The target is the tail terminator from Microbacterium.

Target sequence: MADAPANLTLDVELTTRLAEILGRVPTFAWRPQGPAYQSSEVAIFYGRILDTPDRAIAVRVYSPVDEPHLSRRRVQFHVRGRRDDIADADRLADVLFLVLDNRLRGDGIASITRTSSSQLGADKTGREERTENYLITLDNLEASS

Starting binder sequence: MTREEALNSPAYKELRRKVEELEPIDRDVYRQLMAELDAVMNAEDIEHTRRLYLAFIILHRSQ

Predicted starting complex, target first:
């Protein structure tokens, strides 16, 4: 029998699905079980970025809202760009917007839209950081059947 | 739209041409996007692939 659909109202399921989706973007990589990321890649992380590689995006789901036939989730992407290239975090944020905003429909996702962005400044090694916040509305088709 | 209609569309043909120009620039991305183009079934697949192409262009121009 076919596998049961993933329940995207569970934070681990939604976070992992988003990481997998991002991992298919050219130059991006999602390899939670290895091998190690290359310096030329944008590494996707669950929850928090790690020190390497320089270009990184972490996915974190928060602030759930559940009603009988509607679930909403907020997602934060923590973005870090290349050393000494202040615009690089902006490029990564632009790519996220390009591939996510109003584009992920189906397989349980009714809509996804960017709601806010914040500049965090550079870290100790000159890598600019940002957070990008999105609102996801989920289909509760399984729950409503 | 049928797969045949999608593959014959101006949008598909233009995108394929642009992706083909990537081979000398980044062979891995070229191969990835060509695989996406070969798997296109409808207009949404074309738009998806077009956005992946644009993502690469944005990130490549940082060099």
């Amino acid at each position: 029998m076919a596998d049961a659909p993933a329940n995207l109202t569970l934070d681990v399921e939604l976070t992992t699905r988003l990481a997998e989706i991002l991992g298919r973007v050219p130059t991006f990589a999602w390899r939670p079980q290895g091998p190690a990321y290359q310096s030329s890649e944008v590494a996707i992380f669950y929850g928090r970025i790690l020190d390497t590689p320089d270009r990184a995006i972490a996915v974190r789901v928060y602030s759930p809202v559940d009603e009988p036939h509607l679930s909403r989730r907020r997602v934060q992407f923590h973005v870090r760009g290349r050393r000494d290239d202040i615009a690089d975090a902006d490029r990564l944020a632009d790519v996220l917007f390009l591939v996510l905003d109003n584009r992920l429909r189906g397989d349980g996702i009714a809509s996804i839209t960017r709601t806010s962005s914040s500049q965090l400044g550079a870290d100790k090694t000159g890598r600019e950081e940002r957070t990008e916040n999105y609102l996801i509305t989920l289909d509760n088709l399984e729950a409503s059947s | 739209m049928t797969r045949e209609e999608a593959l014959n569309s101006p949008a598909y043909k233009e995108l394929r041409r642009k992706v083909e120009e990537l081979e000398p620039i980044d062979r891995d991305v070229y191969r990835q996007l060509m695989a996406e183009l070969d798997a296109v079934m409808n207009a949404e697949d074309i738009e998806h692939t077009r956005r992946l192409y644009l993502a690469f262009i944005i990130l490549h121009r940082s060099q």

Nothing here is measured at the bench: both the structures and the effects on binding come from computational prediction.

## Variant 1: Q32N/F56L

With Q32N/F56L, the binder is predicted to bind far more loosely. In the starting design, binder Gln32 hydrogen-bonds to the backbone of target Arg24 and rests against target Pro26, while binder Phe56 only grazes Pro26 and Thr27. Asparagine keeps the amide but is one carbon shorter, so it may fall short of that backbone. The variant has no reliable placement on the target, and either substitution could be responsible. The starting sequence remains the working design.

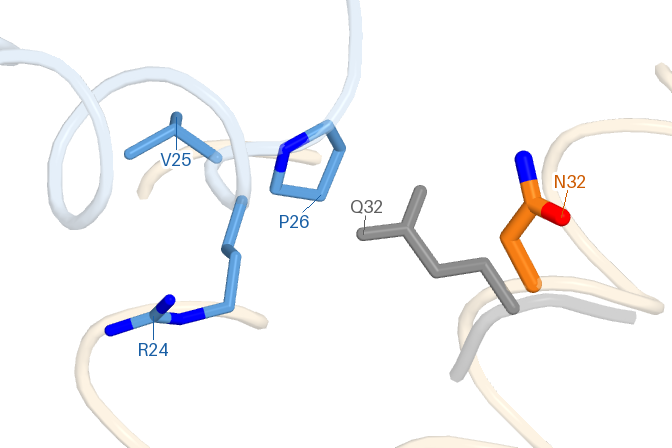
Q32N overlaid on the earlier pose near target Arg24, Val25 and Pro26, with the old side chain gray, the new one orange and target residues blue. Only one of the repeated predictions is pictured each time, with dashes for its possible hydrogen bonds; the discussion ignores those that don't recur across predictions.

## Variant 2: R51G/L59N

Once R51G/L59N is present, the binder's predicted hold loosens sharply. Both positions lie on the binder's fourth helix. Arg51 hydrogen-bonds to the backbone of target Leu98 and lies against Leu98 and Arg103, while Leu59 covers target Thr27, Phe28 and Val95. Glycine removes a side chain and tends to destabilize helices, and asparagine brings a polar group to a largely nonpolar patch. Either could explain why no dependable pose emerges, and the pair is dropped.

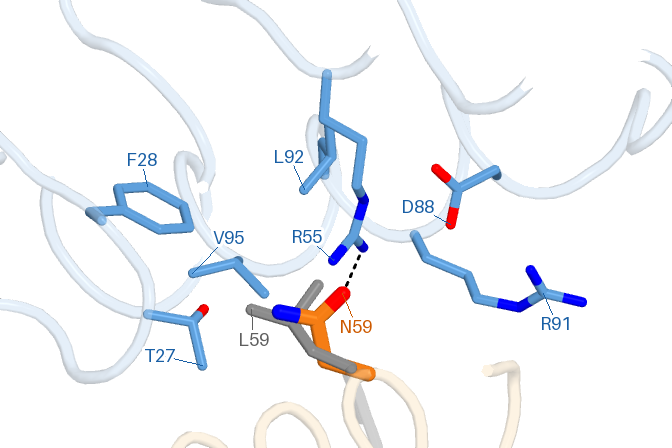
L59N with nearby target residues, including Thr27, Phe28 and Val95.

## Variant 3: E44I/R51Q

Relative to the working design, E44I/R51Q greatly weakens the modelled association. Binder Glu44 forms a salt bridge with target Arg103, which isoleucine cannot do. Glutamine at binder position 51 would relieve the like-charge encounter with Arg103, but it has less reach than arginine. The pose is uncertain, so we can only infer that any relief is outweighed by what is lost. Neither substitution is kept.

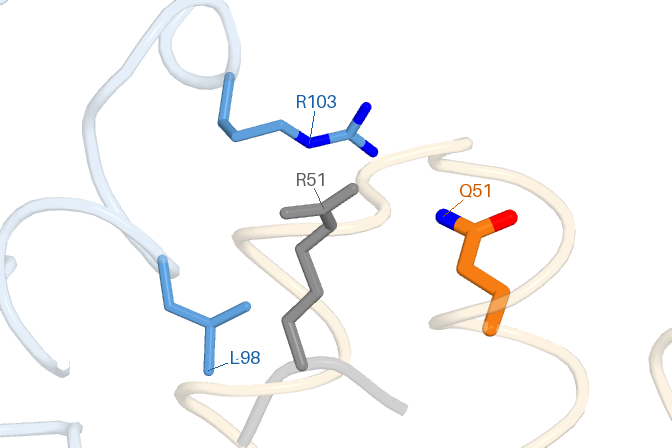
R51Q overlaid on the earlier pose beside target Leu98 and Arg103.

## Variant 4: H48D

On this binder, H48D is predicted to make binding much looser. Binder His48, in the fourth helix, has no consistent contact with the target, yet the aspartate variant finds no convincing pose. The contacts do not explain this result. The working design is unchanged.

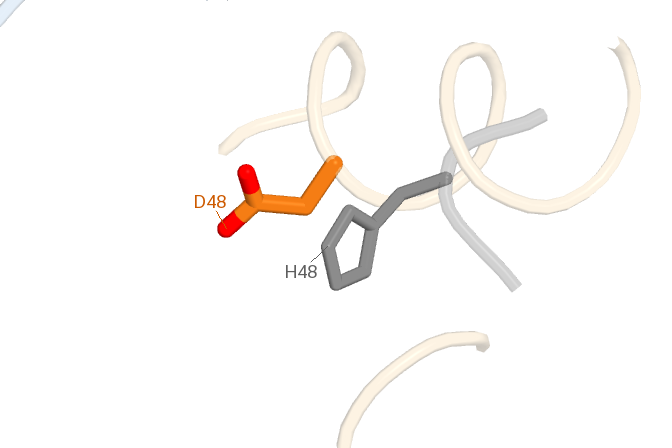
H48D overlaid on the earlier pose, with no target residue near enough to draw.

## Variant 5: L33F/L54P

With L33F/L54P in place, the computed hold slackens greatly. Binder Leu33, in the third helix, only brushes target Pro26, while binder Leu54 sits against target Leu98. Proline lacks the backbone NH that a helix needs, so it could distort the fourth helix as well as removing a leucine contact. The bulkier Phe33 may also contribute. No trustworthy pose results, and both are discarded.

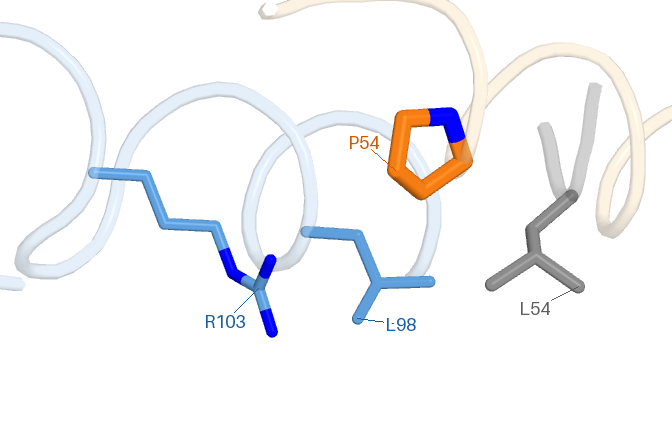
L54P beside target Leu98 and Arg103.

## Variant 6: Q32R/R51L

Compared with the working design, Q32R/R51L severely weakens the predicted association. The original binder residues, Gln32 and Arg51, each hydrogen-bond to the target's backbone. A leucine side chain cannot do so, and arginine at position 32 would bring positive charge toward target Arg24. These explanations are inferences, because the variant cannot be placed with confidence. It is set aside.

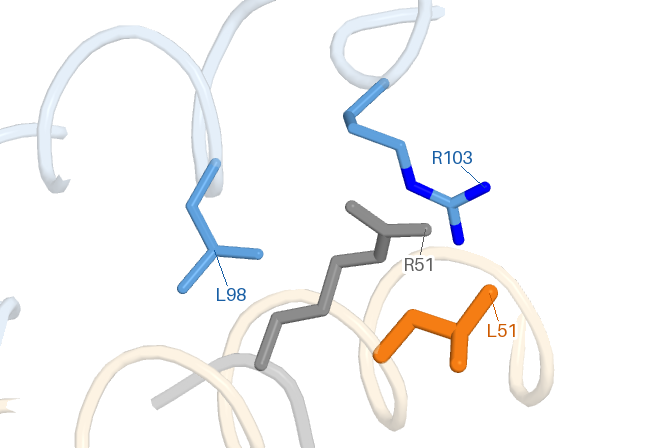
R51L overlaid on the earlier pose near target Leu98 and Arg103.

## Variant 7: Q32E/A55L

The Q32E/A55L binder is expected to bind far less tightly. Glutamate matches the shape of binder Gln32 but lacks its side-chain hydrogen-bond donor, which may matter at the backbone of target Arg24. Binder Ala55 nestles against target Val95, where leucine may not have room. With no settled pose to separate these possibilities, neither substitution goes forward.

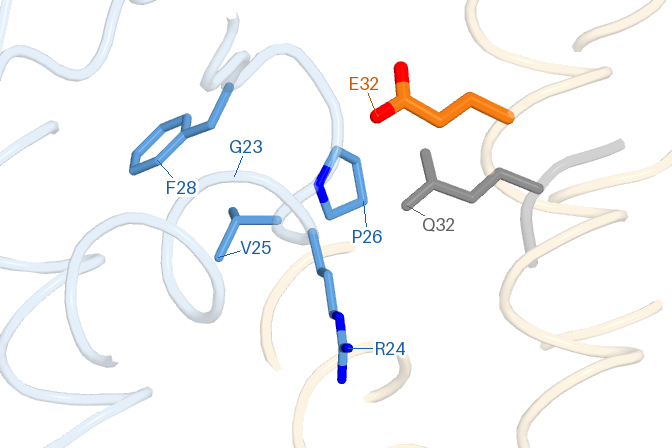
Q32E near target Arg24, Val25, Pro26 and Phe28.

## Variant 8: I58Q/S62A

When I58Q/S62A is present, the modelled hold loosens considerably. Binder Ile58 lies against target Arg91 and Val95, and glutamine trades that packing for a hydrogen bond to target Asp94. Binder Ala62 keeps the serine's contact with Arg91 but loses its hydrogen bonds to target Arg55 and Arg82. The new bond apparently does not repay these losses, since a polar group must also shed water to bind. The working design stands.

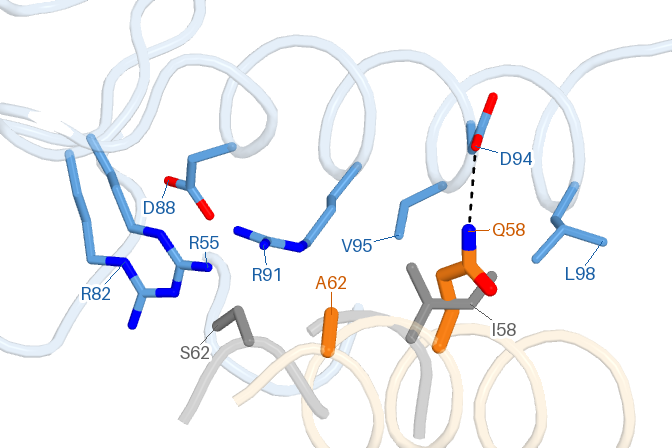
I58Q and S62A among target residues including Arg55, Arg82, Arg91, Asp94 and Val95.

## Variant 9: A55I/S62T

Against the working design, A55I/S62T greatly weakens the computed association. Both replacements branch at the beta carbon, adding bulk near the backbone and suiting a helix less well. Isoleucine may crowd target Val95 where binder Ala55 fits, while threonine keeps the hydroxyl of binder Ser62 but may present it differently to target Arg55 and Arg82. The pose is too uncertain to tell, and the pair is rejected.

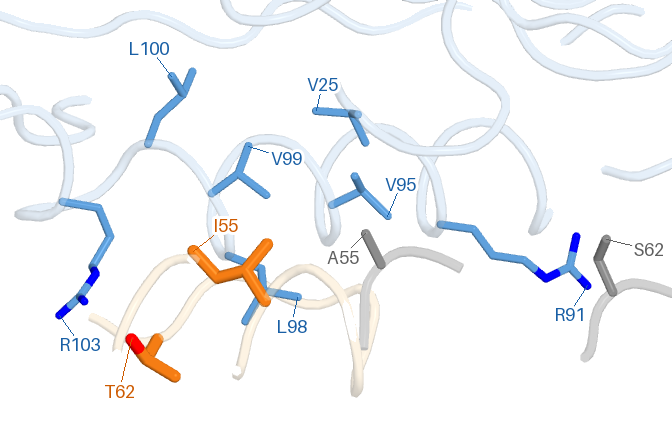
A55I and S62T overlaid on the earlier pose, with target residues including Arg91, Val95 and Leu98.

## Variant 10: L59F/S62N

Carrying L59F/S62N, the binder is predicted to attach far more loosely. Phenylalanine is nonpolar like binder Leu59, but its rigid ring may fit poorly among target Thr27, Phe28 and Val95. Asparagine can hydrogen-bond like binder Ser62, though with different length and geometry. No reliable pose shows which change matters, and neither is retained.

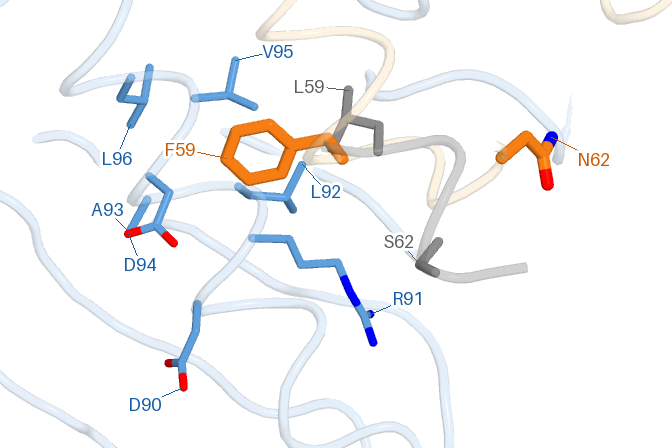
L59F and S62N overlaid on the earlier pose, with target residues including Arg91, Asp94 and Val95.

## Variant 11: A6V

Provided A6V is present, the binder's predicted hold tightens. Position 6 is in the binder's first helix, and neither alanine nor valine there makes a lasting contact with the target. An effect on the binder's own packing is possible, but the contacts give no explanation. Val6 joins the working design.

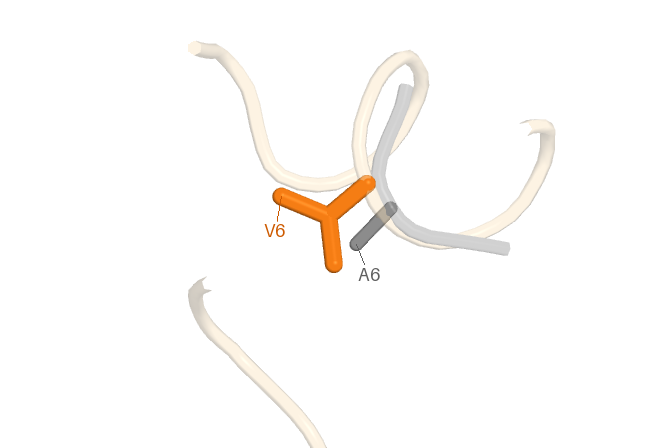
A6V, with no target residue close enough to be shown.

## Variant 12: I58F

Relative to the new working design, I58F markedly weakens the modelled association. Binder Phe58 keeps the isoleucine's contacts with target Arg91 and Val95 and extends to Asp94 and Leu98. Elsewhere, binder Glu44 loses its salt bridge to target Arg103, and binder Arg51 no longer holds its charge near that arginine. The ring may shift the helix, gaining local packing at a cost farther along. Ile58 stays.

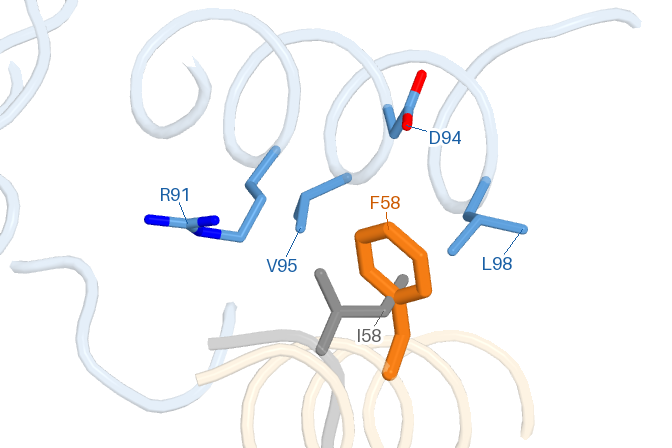
I58F beside target Arg91, Asp94, Val95 and Leu98.

## Variant 13: T49V/F56Y

With T49V/F56Y, the binder is predicted to bind more tightly. Binder position 49 has no consistent target contact before or after, and Tyr56 rests on target Pro26 as Phe56 does in the working design, a common pairing of aromatic ring and proline.

The contact changes lie elsewhere. The backbone of binder Leu59 gains a hydrogen bond to target Arg55, and binder His60 meets target Thr27. The binder loses the Glu44 salt bridge, the Arg51 bond to the target's Leu98 backbone and the Leu52 contact with target Val25. This suggests a reseated helix, but neither substitution can be credited alone. Both are carried forward.

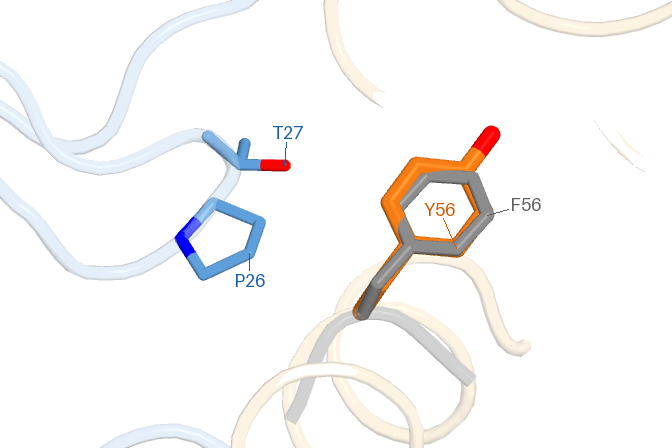
F56Y next to target Pro26 and Thr27.

## Variant 14: I58F

With I58F added to this updated binder, the computed hold loosens sharply. Binder Phe58 now packs only against target Leu98, giving up the isoleucine's contacts with Arg91 and Val95. Binder Leu52 regains target Val25, but binder Arg51 loses its packing against Leu98, and the Leu59 backbone bond to target Arg55 disappears. The ring seems poorly accommodated in this setting, and it is not kept.

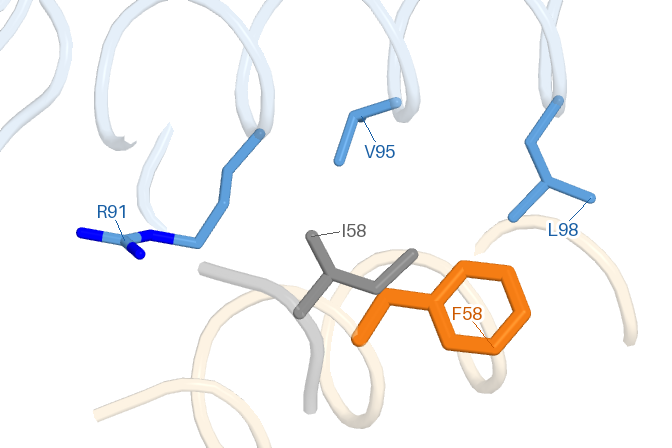
I58F with target Arg91, Val95 and Leu98.

## Variant 15: R16K/H48D

Compared with the working design, R16K/H48D leaves the predicted association about the same. Neither binder position 16, in the second helix, nor position 48 engages the target consistently before or after. Asp48 is tolerated here, unlike in variant 4, though the contacts do not reveal why. The working design stays as it is.

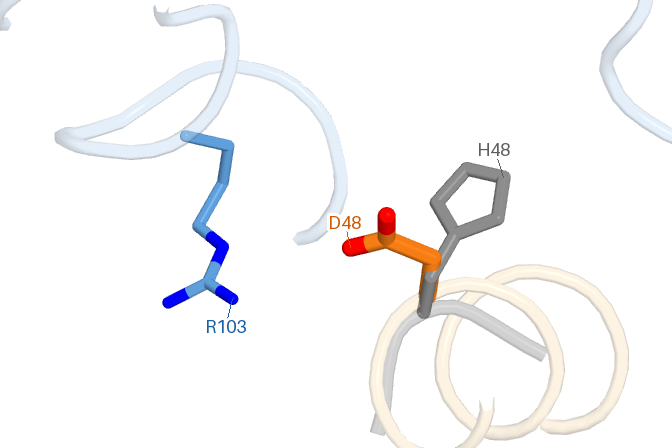
H48D near target Arg103.

## Variant 16: H48D/I58F

On this binder, H48D/I58F is predicted to give tighter binding. Where binder His48 had no stable contact, Asp48 forms salt bridges with target Arg24, Arg103 and Arg105. Binder Phe58 covers target Arg91, Asp94, Val95 and Leu98. Further salt bridges link binder Glu36 to Arg24 and binder Asp45 to Arg105. Binder Arg51 leaves Leu98 and the like-charged Arg103, and hydrogen-bonds to the backbone of target Val99.

On the same working design, I58F alone is strongly unfavorable, and H48D with R16K changes little. The substitutions therefore seem to cooperate, perhaps because the ring favors a seating that the aspartate can secure. Both are kept.

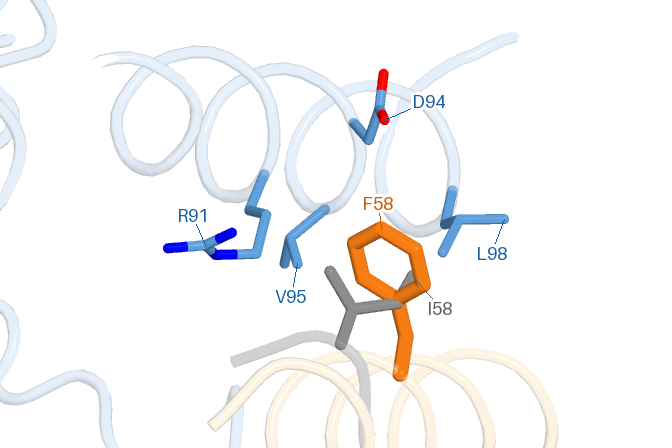
I58F among target Arg91, Asp94, Val95 and Leu98.

## The resulting design

The best design overall carries A6V/H48D/T49V/F56Y/I58F. It has a confidently modelled interface and is predicted to bind far better than the starting design.

Final binder sequence: MTREEVLNSPAYKELRRKVEELEPIDRDVYRQLMAELDAVMNAEDIEDVRRLYLAYIFLHRSQ

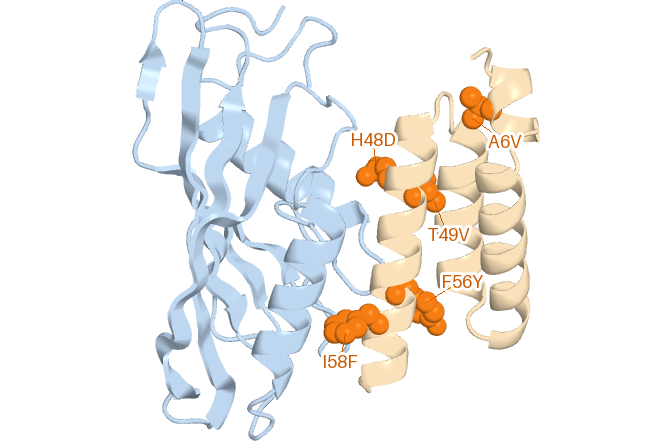
The whole final complex, with the target pale blue, the binder pale orange and the side chains that differ from the start as orange spheres.

## What the target asks of a binder

The predictions favor nonpolar side chains over the target's Val25–Pro26 loop and the helix bearing Val95 and Leu98. Binder Val29, Leu33, Leu52 and Tyr56 cover the loop, while Phe58 and Leu59 cover the helix. They also favor acidic residues at binder positions 36, 45 and 48, facing the target's Arg24, Arg103 and Arg105, and hydrogen-bond donors that reach the target's backbone, as binder Gln32 and Arg51 do. Asp48 and Phe58 are favored as a pair, with no predicted gain from either without the other.

The predictions argue against replacing Gln32, Arg51, Leu59 or Ser62, enlarging Ala55, making position 58 polar, or putting proline in the fourth helix. Those warnings are less certain, because each comes from paired substitutions in the starting design.